Q: How does an antibody grip a surface that mixes aromatic and aliphatic side chains with acidic loops and open backbone? The target is a DUF7435 domain-containing protein from Fromanvirus.

Target sequence: MSAMSRIATTLELDWHEQEDGYYHRSGKWALVWPQVGEDLGLFFNPTRAENGWIFQRRTDLISAVDYVERIER

Starting Fv, numbered sequentially along each chain: VH: EVQLVESGGGVVQPGRSLRLSCAASGFTFSDYNMHWVRQAPGKGLEWVAVIFNSGRFKYYADSVKGRFTISRDNSKSTLYLQMNNLRAEDTAVYYCARSHHPQKWDPGSFGSGLAYWGQGTLVTVSS VL: QSVLTQPPSVSAAPGQKVTISCSGSSSITDDDAISWYQQLPGTAPKLLIYDNDERPSGIPDRFSGSKSGTSATLGITGLQTGDEADYYCGTWDDSRQAGVFGGGTKLTVL

Predicted structure:
Amino acid sequence: MSAMSRIATTLELDWHEQEDGYYHRSGKWALVWPQVGEDLGLFFNPTRAENGWIFQRRTDLISAVDYVERIER
Amino acid sequence: EVQLVESGGGVVQPGRSLRLSCAASGFTFSDYNMHWVRQAPGKGLEWVAVIFNSGRFKYYADSVKGRFTISRDNSKSTLYLQMNNLRAEDTAVYYCARSHHPQKWDPGSFGSGLAYWGQGTLVTVSS
Amino acid sequence: QSVLTQPPSVSAAPGQKVTISCSGSSSITDDDAISWYQQLPGTAPKLLIYDNDERPSGIPDRFSGSKSGTSATLGITGLQTGDEADYYCGTWDDSRQAGVFGGGTKLTVL
């Protein structure tokens, strides 16, 4: 399976799209897309609190999905 | 022609609340993260809070966490700061500021810089 | 307790060059970009430098920025009396998840 095919499958199964990015079904991860440029922001929220989002890094879709899938198994 | 105009400052007693507003014009407000920065009389700049363009992500300085709430209404191109349980050390000129670029992944936008600032509104917390 | 440390004052004569340092604490990473601001008396701050060394439109090239590791420098050449102001550096502090400014540097032009 190609990386893009696996990424598309993972996004469809484990993430849901909002107006500002992808949100992981765990409620603990968000991938926020930019208004300009191509880099995404990866955010972690271990408690699911309203103000609990912790910026992790600039990333791309493939790298972020791979990273989060590894963490979330 | 980017303009930011703060309002809502005034003199209040400790423990009271104020709500600041920042009216924005001359740009697509909903594309930008927005900030509050304050400056006590005779002192330096202190970053207070940022809110992402979507309104979903918010960050606060430790000095105001739990007392202040940043919010925005994109339909009115307006940024807000609700300040509760005010203390004497909250006395400052409060500026609203917009980032240089419409960037989402950089919550501080300090690398992109705060390119536009309002004139500021004075909050005095005095007994 | 300053995450960003600046000298409290610097001075130089008109026409000379001055540099203003901004030293980050260990909580600031090499990846955190620095911005610089000028504040003339009684006015709001003005962005001079973003992304360590970029100038916004309208800022003359006698203002320059650089960064090495966690330390940054603002350079001002051809000093003018109108450059007399307070100068601040700013960055994002990942450990606090917050923005931070340096304490400011008062530039006096003879």

A: It has to cover the greasy parts while giving buried polar groups hydrogen-bond partners. All structures and binding outcomes here come from computer prediction, not measurement. The starting Fv serves as the reference until a mutant outranks it.

Q: What does VH R56V/F57W do?

A: It is predicted to weaken binding greatly, with no dependable pose. In CDR-H2, R56 forms a salt bridge with target D20 and hydrogen-bonds to Y23, while F57 rests against target V32, F43 and W53. Valine cannot make those polar bonds and tryptophan may be too bulky, but either could be responsible.

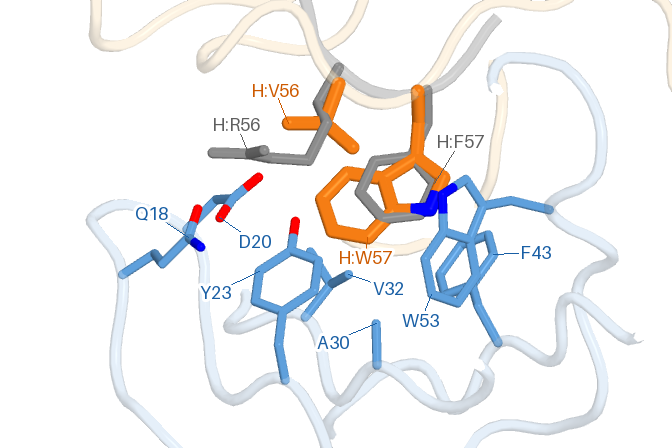
VH R56V/F57W near target D20, Y23, V32, F43 and W53, with old side chains gray, new ones orange and target residues blue. Dashes in these pictures mark polar contacts in a single prediction; the text counts only contacts that most of the models share.

Q: And VH F57V alone?

A: Computed binding goes down sharply, and the pose becomes uncertain. Valine is hydrophobic but probably too short to span target V32, F43 and W53 as the ring does.

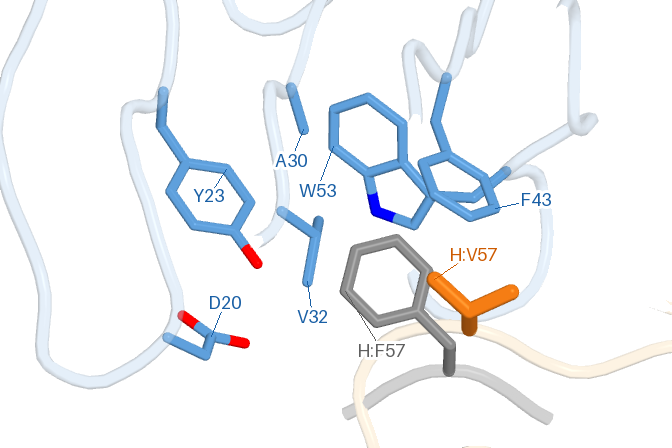
VH F57V with target V32, F43 and W53.

Q: What about VH N53T/F57D/K58F?

A: This mutant scores far below the reference and has no reliable placement. N53 only grazes target Q35, and K58 has no lasting contact. The likeliest culprit is F57D, which puts a charge against a hydrophobic patch, though it is not isolated.

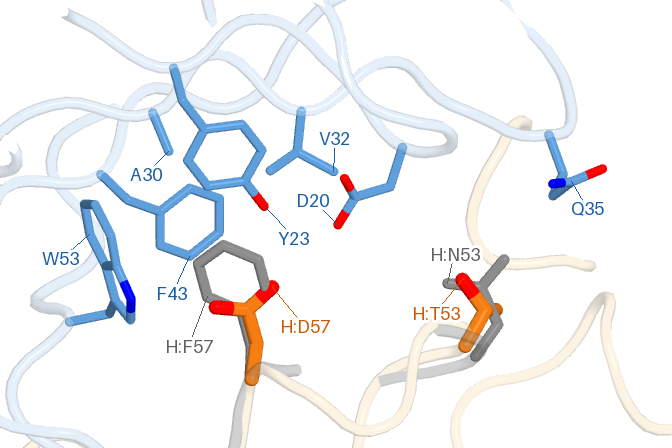
VH N53T/F57D laid onto the reference pose, with target V32, Q35, F43 and W53.

Q: How does VL Q97I fare?

A: It is expected to reduce affinity severely. Q97, in CDR-L3, lies against target I54 and hydrogen-bonds to the F55 backbone. Isoleucine cannot make that bond and its branched shape may fit poorly; no clear pose emerges.

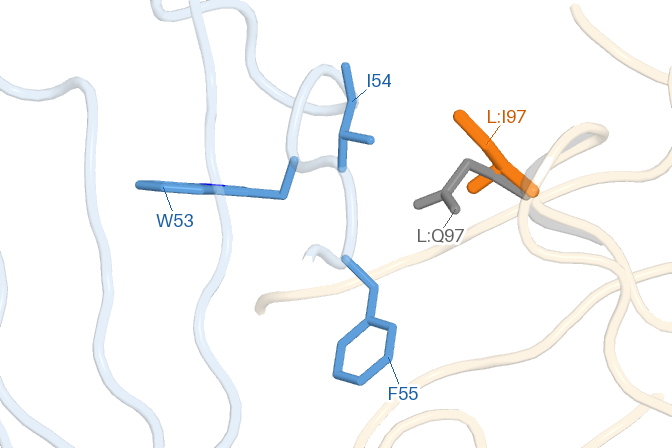
VL Q97I laid onto the reference pose, with target W53, I54 and F55.

Q: What happens with VH D31G/K104E?

A: The pair is predicted to be very damaging, leaving the docking unresolved. Glycine removes the CDR-H1 side chain that touches target Q35. K104, in CDR-H3, merely brushes target P34, but reversing its charge near acidic loops could also hurt.

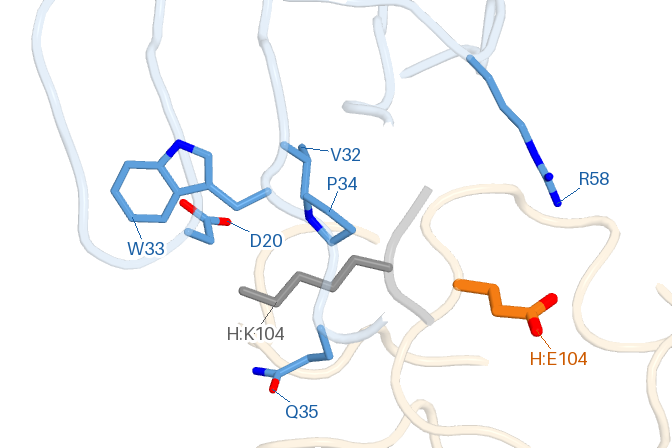
VH K104E with target W33, P34 and Q35.

Q: Take VH S54N with VL W92L/G99D.

A: Computed binding goes down. In CDR-H2, N54 gains a hydrogen bond to target D20, which serine hardly reaches. Neither CDR-L3 position holds a contact before or after, so the contacts do not explain the drop.

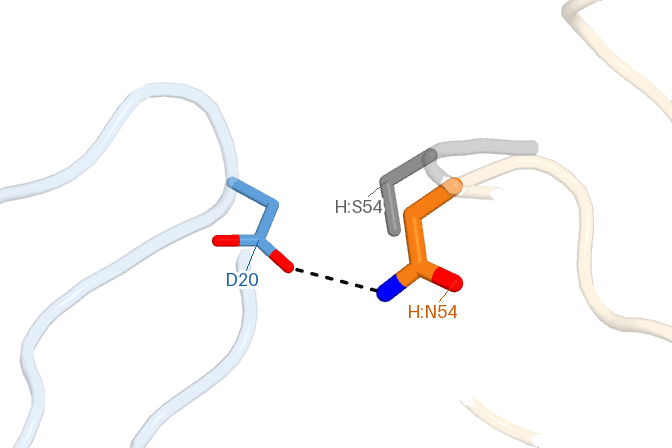
VH S54N with target D20.

Q: What does VH F52M do?

A: It is predicted to strengthen binding and becomes the reference. Methionine keeps this CDR-H2 position against target F43. VH Q103 gains a hydrogen bond to the target Q35 backbone and VL Q97 now leans on F55, while VH P102 and W105 lose touch with target Q35 and P34, respectively. A flexible side chain may let the neighboring loops settle differently.

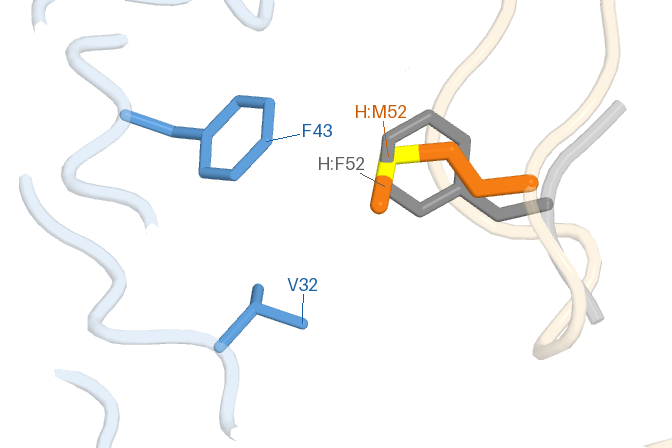
VH F52M with target V32 and F43.

Q: And VH Y59S/D106T?

A: It scores far below the reference, without a trustworthy pose. Y59, in CDR-H2, lies against target W53 and hydrogen-bonds to its backbone; serine is probably too short for either job. D106, in CDR-H3, touches target F55, so that swap may contribute too.

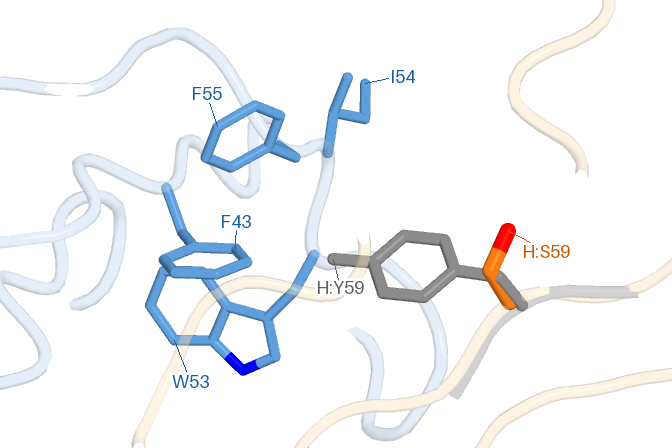
VH Y59S laid onto the reference pose, with target W53, I54 and F55.

Q: What about VH N53Y?

A: A large fall in affinity is expected, and the binder finds no settled position. Asparagine only skims target Q35, so little contact is being given up. The larger ring may be hard to accommodate in this reference.

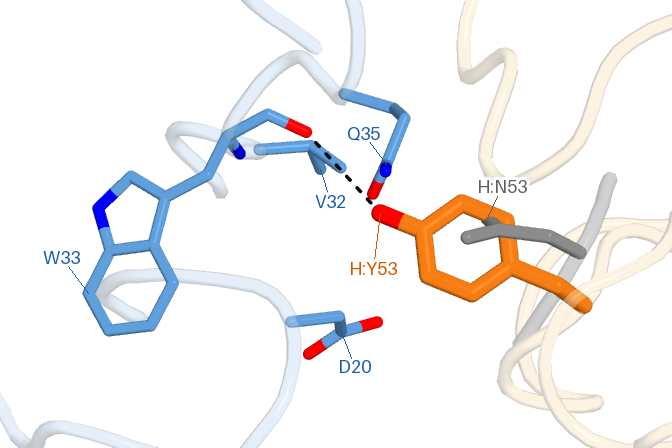
VH N53Y with target D20, V32, W33 and Q35.

Q: How does VH P102I fare?

A: It is predicted to be highly damaging, with the pose in doubt. P102 sits against target V36. Isoleucine is also nonpolar, which suggests that proline matters for its shape or its restraint of the CDR-H3 backbone.

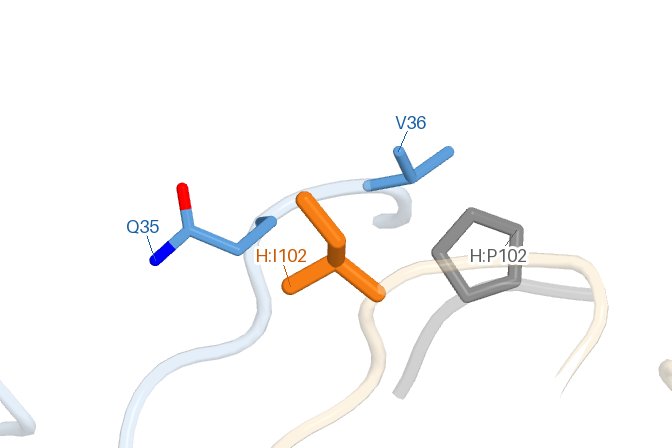
VH P102I with target Q35 and V36.

Q: Consider VH D31L with VL D94I.

A: The pair is expected to enhance affinity and is carried forward. L31 keeps the contact with target Q35, and I94, in CDR-L3, rests on target F55, which aspartate scarcely reaches. VH Q103 loses a hydrogen bond to the Q35 backbone. Covering F55 and shedding negative charge near an acidic target both plausibly help, but neither swap is tested alone.

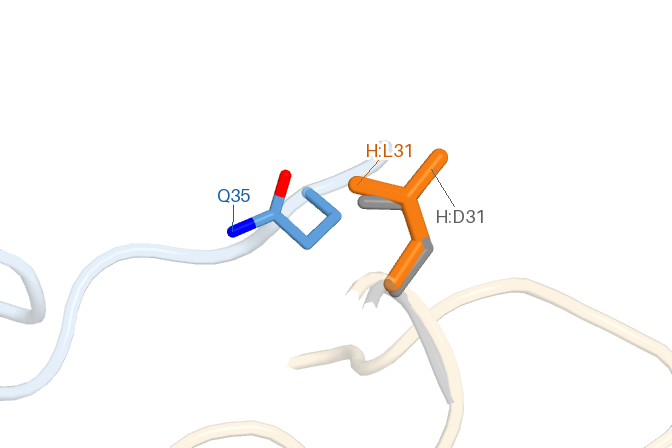
VH D31L with target Q35.

Q: What happens with VH P102A/Q103A/P107D?

A: Computed binding goes down steeply, and no convincing pose remains. In CDR-H3, P102 touches target V36, Q103 pairs backbone to backbone with Q35, and P107 lies on F43 and F55. Alanine could keep the backbone bond, so losing both prolines and setting a charge against aromatic rings look more suspect.

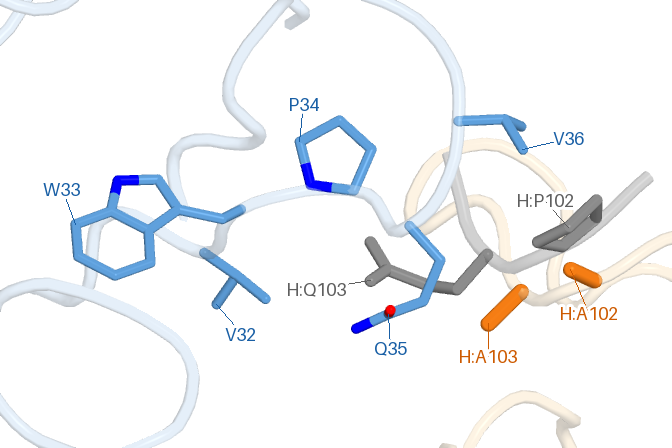
VH P102A/Q103A with target P34, Q35 and V36.

Q: And VH F110Y?

A: It scores above the reference and replaces it. Neither ring at this CDR-H3 position makes a steady target contact. VH R56 gains a salt bridge with target E19 and VH Q103 settles against Q35, so the added hydroxyl presumably acts indirectly.

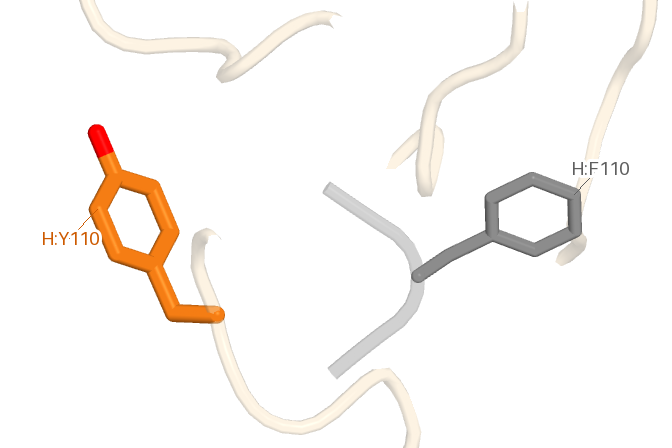
VH F110Y, with the old binder laid onto the new pose and no target residue close enough to draw.

Q: What about VH S54F/W105Y with VL Q97R?

A: It is predicted to weaken binding. F54 touches target E19 and D20 but loses the hydrogen bond serine now makes to D20. In CDR-H3, Y105 keeps tryptophan's contacts with target D39, F55 and R58 but misses L40. R97 keeps target I54 yet gives up F55 and its backbone bond. VH R56 also trades target E19 for Y23, and VH Y59 stops resting on W53. The blame cannot be apportioned.

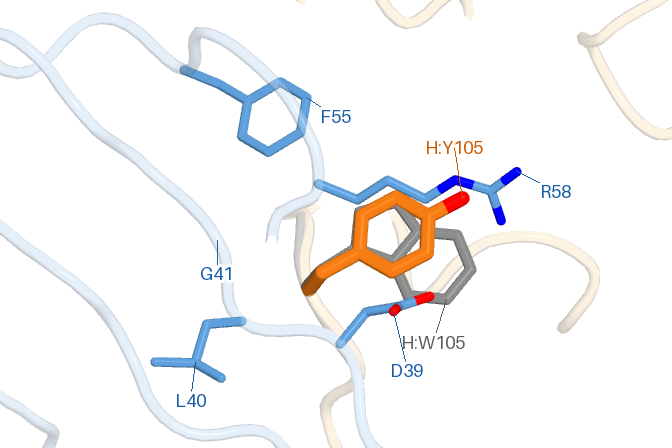
VH W105Y with target D39, L40, F55 and R58.

Q: How does VH K104W/D106N fare?

A: It scores far below the reference. W104 keeps lysine's contact with target V36 and adds a hydrogen bond to its backbone, while N106 still touches F55. VH Q103, however, loses its bond to the target W33 backbone and its packing against Q35. CDR-H3 may be disturbed, though the contacts hardly explain so large a drop.

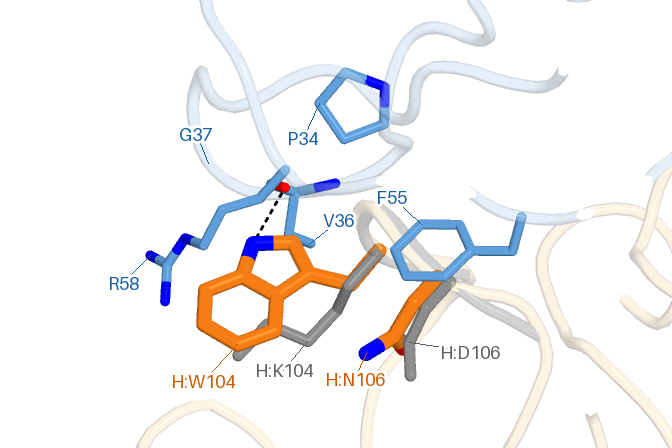
VH K104W/D106N with target P34, V36, F55 and R58.

Q: And VH N53Y/S99P with VL A33V?

A: This combination is predicted to be advantageous and is kept. Unlike asparagine, Y53 lies against target D20, V32 and Q35, hydrogen-bonding to Q35 and the backbones of D20 and W33. VH P102 regains target Q35, while VH Q103 loses its W33 bond. Positions 99 in CDR-H3 and 33 in CDR-L1 make no steady contact before or after. Since N53Y alone scores far below an earlier reference, its fit probably depends on these companions or the intervening swaps.

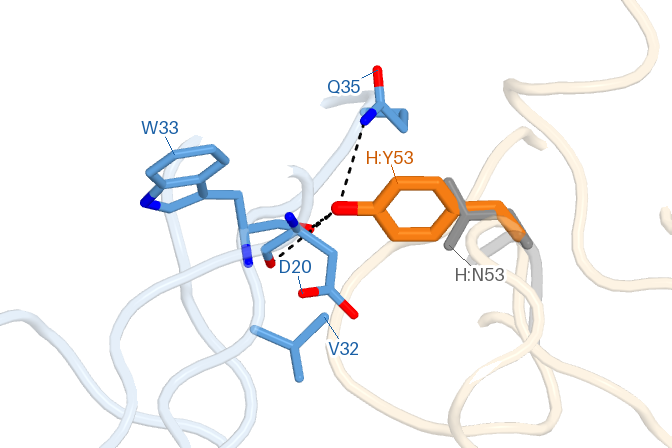
VH N53Y with target D20, V32, W33 and Q35.

Q: Which design comes out best?

A: That last mutant, which scores far above the start and has a confidently predicted interface. It carries VH D31L/F52M/N53Y/S99P/F110Y and VL A33V/D94I.

Final sequence: VH: EVQLVESGGGVVQPGRSLRLSCAASGFTFSLYNMHWVRQAPGKGLEWVAVIMYSGRFKYYADSVKGRFTISRDNSKSTLYLQMNNLRAEDTAVYYCARPHHPQKWDPGSYGSGLAYWGQGTLVTVSS VL: QSVLTQPPSVSAAPGQKVTISCSGSSSITDDDVISWYQQLPGTAPKLLIYDNDERPSGIPDRFSGSKSGTSATLGITGLQTGDEADYYCGTWDISRQAGVFGGGTKLTVL

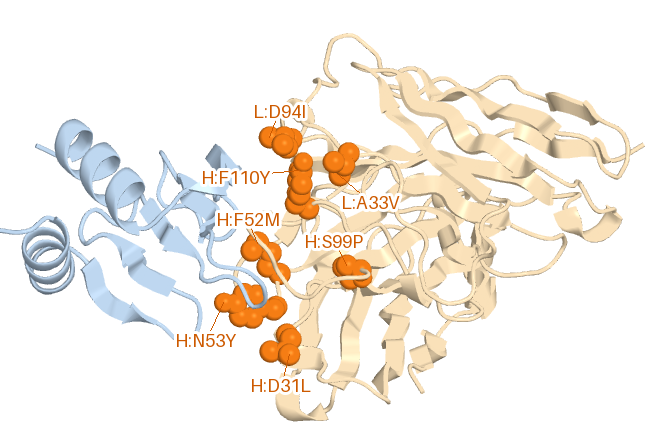
The whole final complex, with the target pale blue, the binder pale orange and side chains that differ from the start as orange spheres.

Q: What does this target want from a binder?

A: The predictions favor hydrophobic cover bordered by well-placed polar groups. In CDR-H2, that means phenylalanine at 57 against target V32, F43 and W53, flexible M52 on F43, and Y59 meeting both W53 and its backbone. R56 and small, polar S54 complement the acidic E19–D20 loop. Y53 combines packing with hydrogen bonds, but is favored only alongside other swaps.

In CDR-H3, they favor keeping P102, Q103 and K104 along target Q35 and V36, with W105, D106 and P107 around F55. VL I94 adds nonpolar cover there, and VL Q97 supplies an amide for the F55 backbone. VH L31 suits the edge by target Q35, and VH Y110 appears to help from outside the interface.

They disfavor shrinking VH F57, replacing VH P102 or VL Q97 and, less certainly, putting acids against the aromatic patch. An extra hydrogen bond does not by itself ensure better predicted binding.